Biochemist: The target is the DUF4180 domain-containing protein from Shinella kummerowiae.

Target sequence: MDWIDMGGTKVLLLPVKGPQITTEADGNDVIGEAFSVEAELIAIPVERLGSSFLRLETRLAGTIFQKFVNYHLRCAIIGDIAPLLEGSKALRDFVRETNKGRSIWFVDDLDGLRAKLAREKA

Starting minibinder: NSASRGGESEEEVLERILRQLDNLKKLARRIKERGSLDEESADKLFFIARYIIKLAEENGAEDAIAAAYDVVAELLAFFRRQ

Backbone model:
């Protein structure tokens, strides 16, 4: 829907209000939108994640993130994910390791995303 | 009746298809304005078009299949005339 420029990176910012991402089809919808504006990175507010998205046993996040990577789309999950991490060491480990890369980031807010992108260019 | 509680309604799927058709048209327009159709752009077009076709086949929406084909075919014809 709307995109913004973050220091030379074209970011598709999903609105906080909207359908939750609960299926692979929902992930495909987001990819189609990103391609329509040729965004480089998709920023997804945590409010848009269904309760099952980061439950590793569903494989939903892994499937969708892998598809983003395959299509050269980066992704940032925006907001406080601590409630989602509770009770899963595997998920905490996944988030920590994923944040070390370039493809999928978990950040607290848009300022955090802007700062991570600026650090890459430095 | 399309009021299944366990899955997406026919109207919800149609709205999803129409949104993706709009996405396909937007991308096609951007490619034409840029004046070139490279492999990366083609892969993006192919992704959206295949997704529309999959949704349409699963839901019997043959008009959506034709619409997606028409967008891609018109774009290819545009570049063949260059």

Structural biologist: Every structure and outcome here is predicted, and none comes from a binding measurement.

Biochemist: What does R16M/L27N do to the binder?

Structural biologist: Arg16 forms salt bridges with target Asp26 and Asp29, and Leu27 rests against target Glu38. The design ranks far worse than the start. It has no reliable pose, so lost charge pairing is only a possible cause.

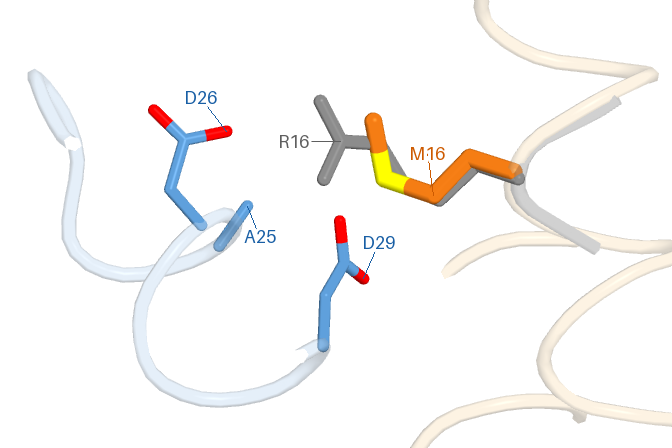
R16M overlaid on the earlier pose near target Ala25, Asp26 and Asp29, with the old side chain gray, the new orange and target residues blue. These views use one predicted model apiece and draw its polar contacts as dashes; only those that persist from model to model count as bonds in the text.

Biochemist: What about E40L/D43K?

Structural biologist: On the binder's second helix, Glu40 has no steady contact and Asp43 grazes target Tyr71. Predicted binding is stronger, and both substitutions carry forward. Leu40 brushes target Tyr71 and His72, and Lys43 brushes target Asn70 and Tyr71. Shedding negative charge may suit this acidic surface, though neither substitution is isolated.

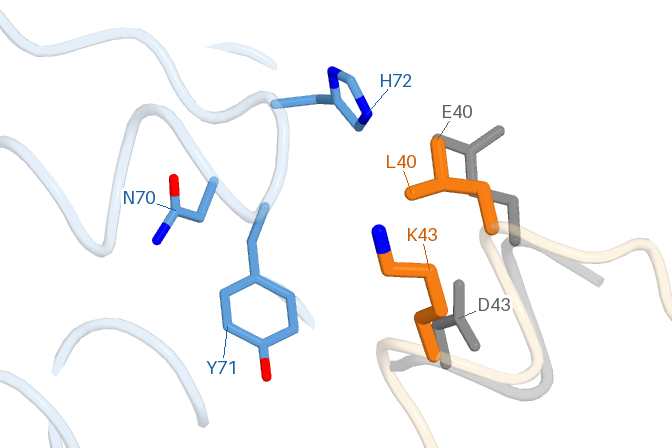
E40L/D43K beside target Asn70, Tyr71 and His72.

Biochemist: And adding L27F/Y51M?

Structural biologist: Leu27 touches target Phe35 and Glu38. Tyr51 lies against target Asn28 and Asp29, hydrogen bonding to that aspartate and the target's Ala25 backbone. The modelled interaction gets weaker. Phe27 adds contact with target Ser36, but Met51 retains only target Asn28, so losing tyrosine's hydrogen bonds probably hurts.

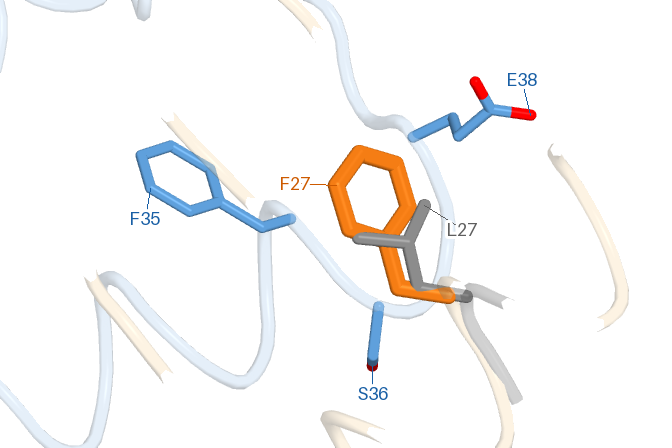
L27F with target Phe35, Ser36 and Glu38.

Biochemist: How does R16K/Y51K fare?

Structural biologist: Both old residues grip target Asp29 and its neighbors. This is a far poorer predicted binder, with no dependable placement. Lysine is positive, but may be unable to mimic arginine's forked tip or tyrosine's ring and hydroxyl.

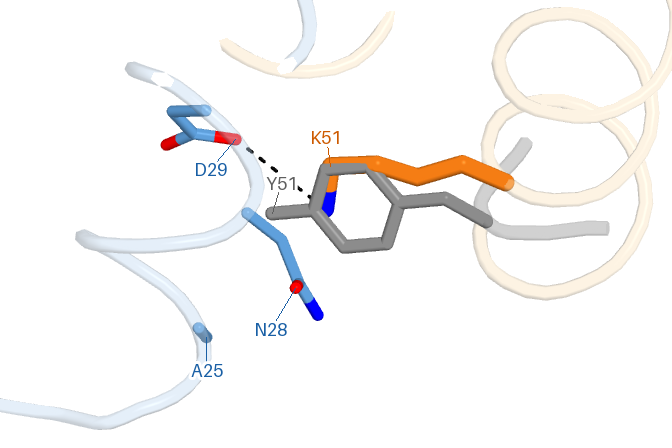
Y51K near target Ala25, Asn28 and Asp29.

Biochemist: What happens with R30F/R34E?

Structural biologist: Arg30 contacts target Val37 and Glu38, close to the like charge of target Lys10, while Arg34 pairs with Glu38. Computed binding goes down sharply. Neither replacement holds a steady contact, and binder Leu27 loses target Glu38. Removing both positive charges beside that glutamate plausibly loosens this end.

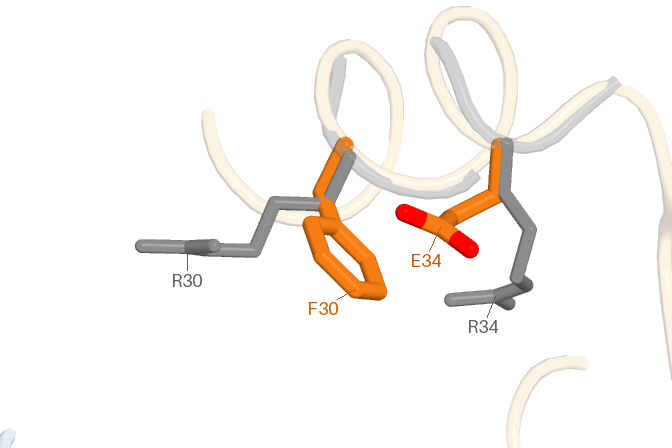
R30F/R34E, with the old binder overlaid on the new pose.

Biochemist: And R30N/F47V?

Structural biologist: Arg30 again starts against target Val37 and Glu38, and Phe47 nestles among target Asn28, Ile31, Phe35, Lys67 and Tyr71. The design ranks much worse. Asn30 hydrogen bonds to the target's Ser36 backbone, Val47 reaches only target Phe35 and Tyr71, and binder Tyr51 loses its hydrogen bonds. Valine probably underfills the site.

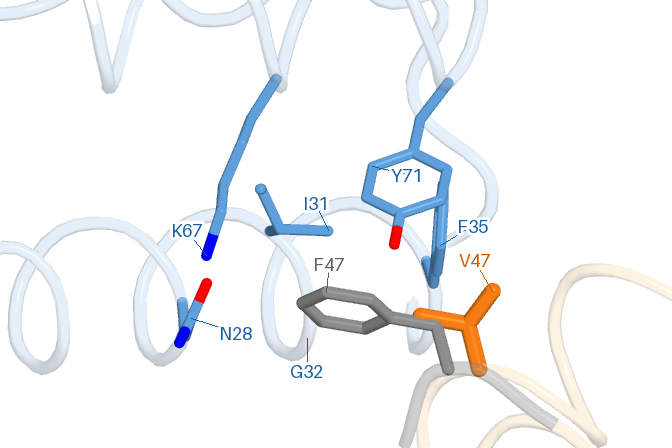
F47V among target Asn28, Ile31, Phe35, Lys67 and Tyr71.

Biochemist: What about L27I/L40V?

Structural biologist: Leu27 meets target Phe35 and Glu38, and Leu40 skims target Tyr71 and His72. Predicted binding is weaker. Ile27 trades target Glu38 for Ser36, and Val40 has no lasting contact. Side chains that branch near the backbone may fit these helical sites less well.

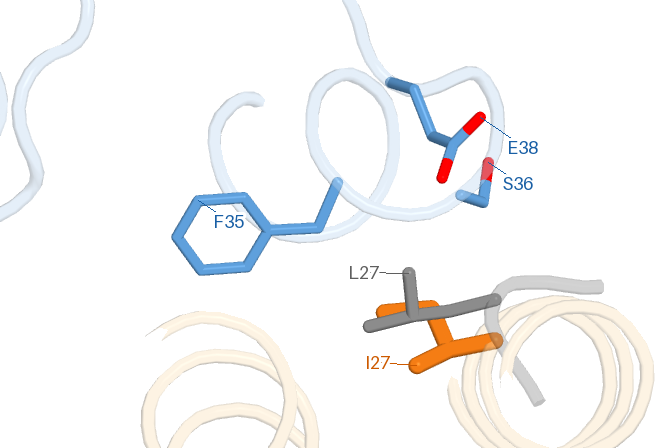
L27I beside target Phe35, Ser36 and Glu38.

Biochemist: How does L40T/F47L compare?

Structural biologist: Leu40 sits at the interface's edge, while Phe47 covers the patch around target Ile31. The modelled interaction gets much weaker. Thr40 makes no steady contact, Leu47 keeps only target Phe35 and Tyr71, and binder Tyr51 again loses its hydrogen bonds. Position 47 seems to need a ring's breadth as well as hydrophobicity.

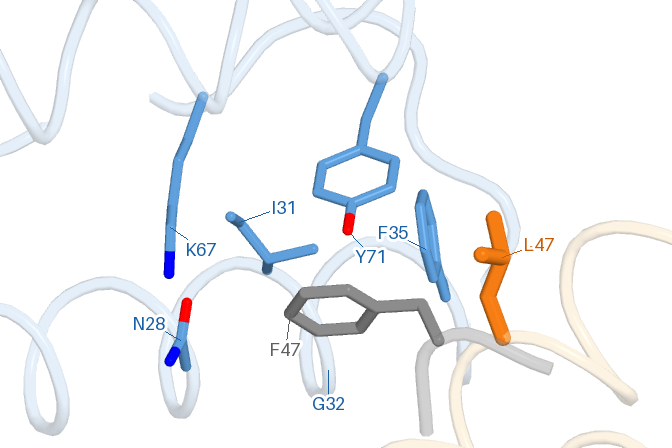
F47L among target Asn28, Ile31, Phe35, Lys67 and Tyr71.

Biochemist: And A3L/R30H?

Structural biologist: Ala3 has no steady target contact, and Arg30 lies on target Val37 and Glu38, near Lys10. This ranks better, becoming the best design so far. Leu3 stays unengaged, while His30 touches target Glu38 and hydrogen bonds to the target's Ser36 backbone. That bond and less repulsion from target Lys10 may help, though Leu3 could contribute.

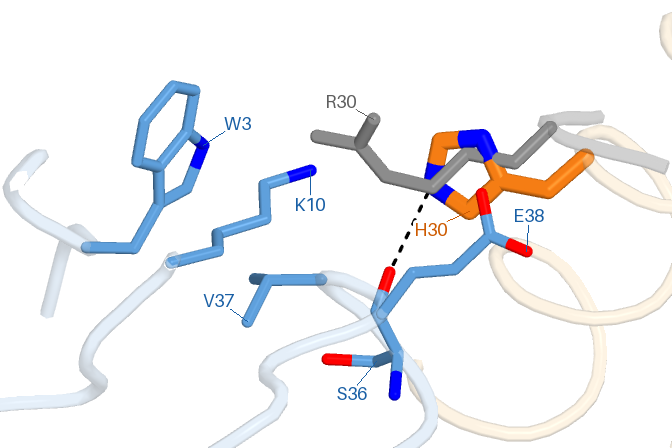
R30H with target Lys10, Ser36, Val37 and Glu38.

Biochemist: What does K44P/Y51G do from there?

Structural biologist: Lys44 leans on target Phe35, and Tyr51 bonds to target Ala25 and Asp29. Computed binding goes down steeply, and no trustworthy pose emerges. Proline and glycine both tend to destabilize helices, which may compound the loss of tyrosine.

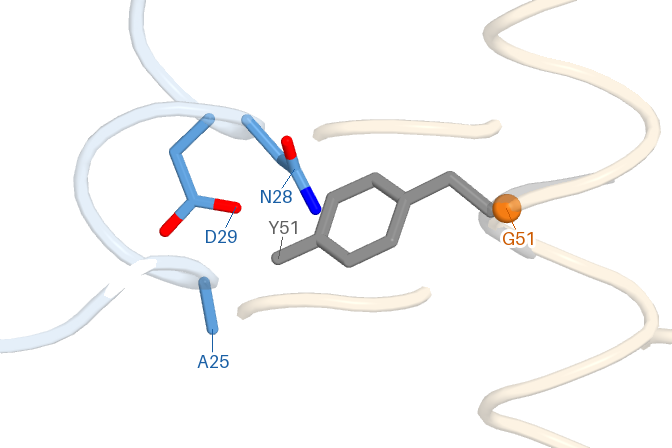
Y51G overlaid on the earlier pose near target Ala25, Asn28 and Asp29.

Biochemist: And K44M/Y51S, at the same positions?

Structural biologist: The same contacts are at stake, and predicted binding is far weaker. Met44 still meets target Phe35, but Ser51 only grazes target Asn28, and contacts shift along the binder's first helix. Serine's hydroxyl presumably cannot reach tyrosine's partners.

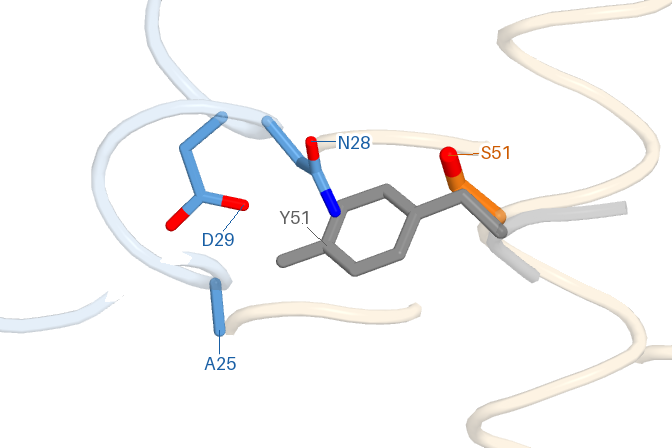
Y51S near target Ala25, Asn28 and Asp29.

Biochemist: What about R16D/H30N?

Structural biologist: Arg16 pairs with target Asp26 and Asp29, and His30 engages target Ser36 and Glu38. The result is a much poorer predicted binder. Asn30 hydrogen bonds to both of histidine's partners, whereas Asp16 sits near target Asp29, so replacing attraction with repulsion is the likelier cause.

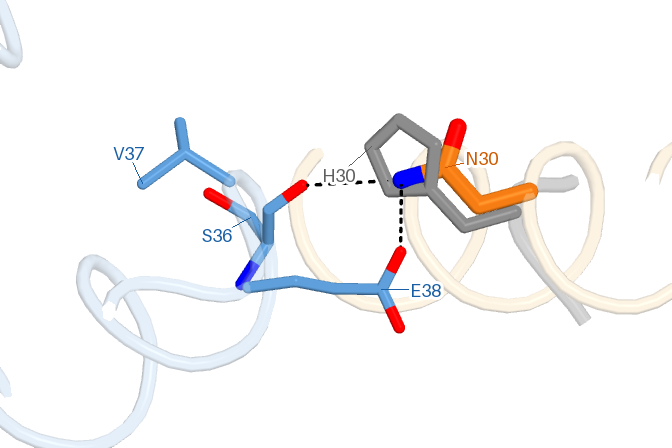
H30N beside target Ser36, Val37 and Glu38.

Biochemist: How does R34L/L40N fare?

Structural biologist: Arg34 bridges to target Glu38, and Leu40 now rests on target His72. The design ranks far worse. Leu34 scarcely reaches the glutamate, and Asn40 has no stable contact. Binder Lys44 picks up a salt bridge to target Glu38, apparently without making up the losses.

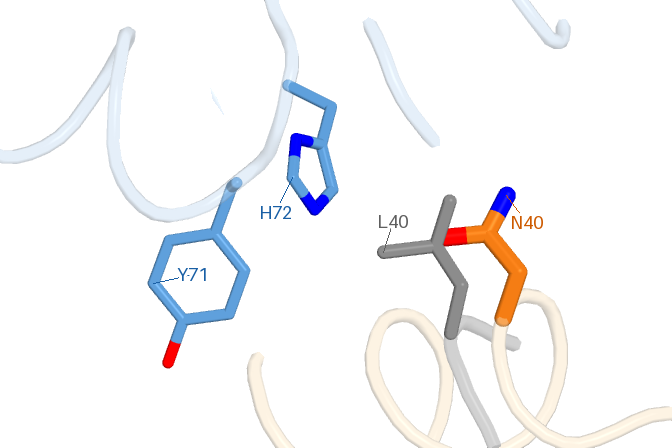
L40N with target Tyr71 and His72.

Biochemist: And R34S/L40K?

Structural biologist: Starting from those same contacts with target Glu38 and His72, the modelled interaction gets far weaker. Neither new residue engages steadily. Binder Arg19 and Asn23 gain bonds to target Glu33, but the lost salt bridge and packing probably matter more.

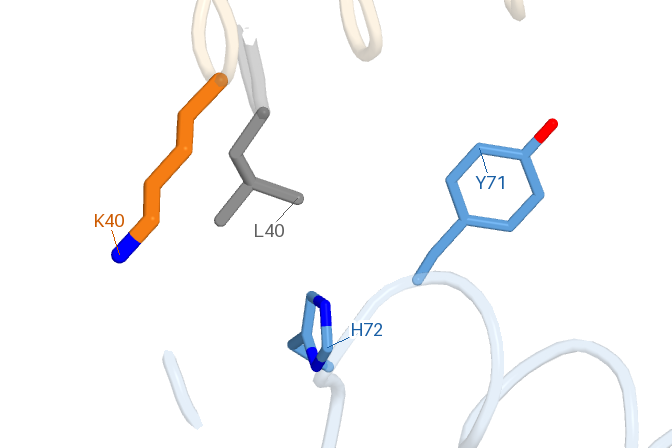
L40K with target Tyr71 and His72.

Biochemist: What happens with K43R/Y69R?

Structural biologist: Lys43 now hydrogen bonds to the target's Asn70 backbone and lies against target Tyr71. Tyr69, on the binder's third helix, has no steady target contact. Computed binding goes up, and both substitutions stay. Arg43 keeps lysine's contacts and Arg69 adds none. Binder Gln20 and Asn23 gain contacts while binder Arg50 loses one, leaving no clear explanation.

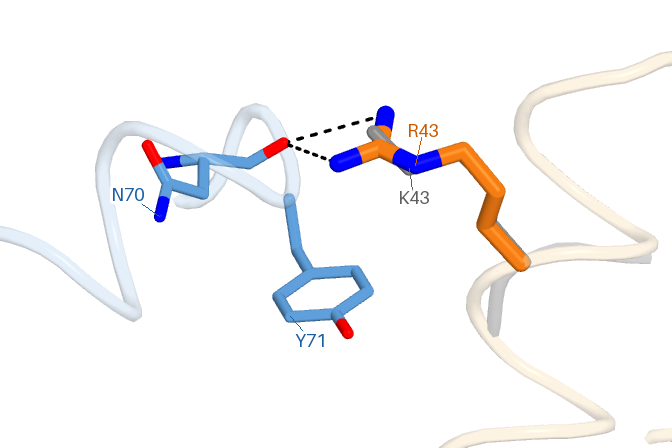
K43R beside target Asn70 and Tyr71.

Biochemist: What about N23L/K44Q?

Structural biologist: Asn23 lies against target Gly32, Glu33 and Ser36, hydrogen bonding to the serine, and Lys44 touches target Phe35. Predicted binding is much weaker than for the best design so far. Both replacements keep the packing, but leucine cannot make the hydrogen bond. That loss, or the missing lysine charge, may be responsible.

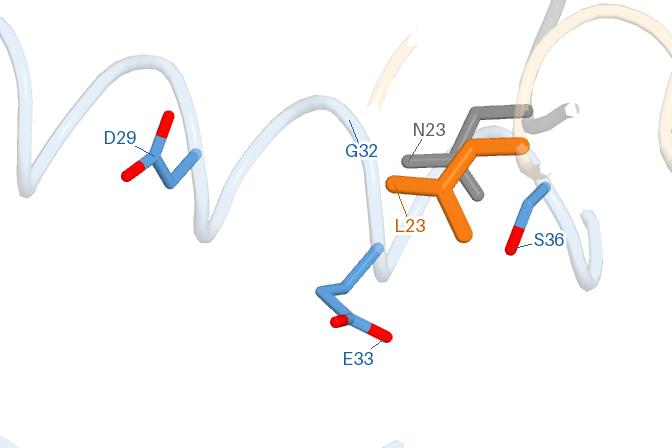
N23L near target Asp29, Gly32, Glu33 and Ser36.

Biochemist: Which design is best overall?

Structural biologist: The one carrying A3L/R30H/E40L/D43R/Y69R, which ranks far better than the start and has a confidently predicted interface.

Its sequence: NSLSRGGESEEEVLERILRQLDNLKKLARHIKERGSLDELSARKLFFIARYIIKLAEENGAEDAIAAARDVVAELLAFFRRQ

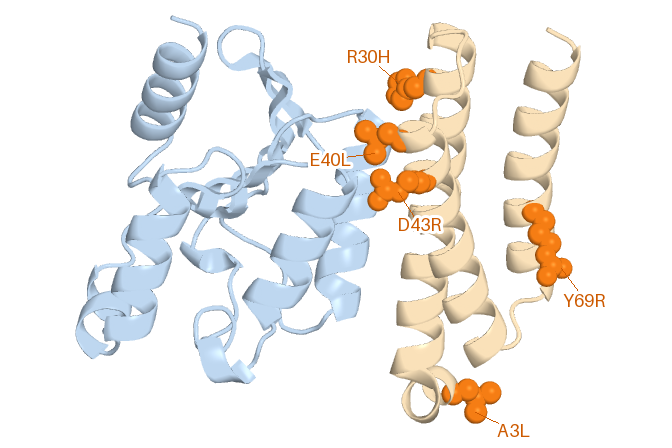
The final complex, with the target pale blue, the binder pale orange and side chains that differ from the start as orange spheres.

Biochemist: So what does this target want from a binder?

Structural biologist: The predictions favor two helices combining aromatic packing with positive charge. Binder Phe47 covers target Ile31, Phe35 and Tyr71, with binder Leu27, Lys44 and Ile48 also meeting Phe35. Binder Tyr51 supplies reach and hydrogen bonds around target Asp29. Arginines at binder positions 16, 19 and 34 pair with the target's acids, while binder Asn23 and His30 hydrogen bond to target Ser36. Near target Tyr71, the preference is leucine at binder position 40 and a long, positive side chain at 43.

Because the substitutions come in pairs, individual roles remain inferences. Still, the predictions argue against smaller side chains at binder position 47, replacing Tyr51 or Asn23, giving up Arg16 or Arg34, short or polar residues at 40, helix breakers in the interface, and acids facing the target's acids.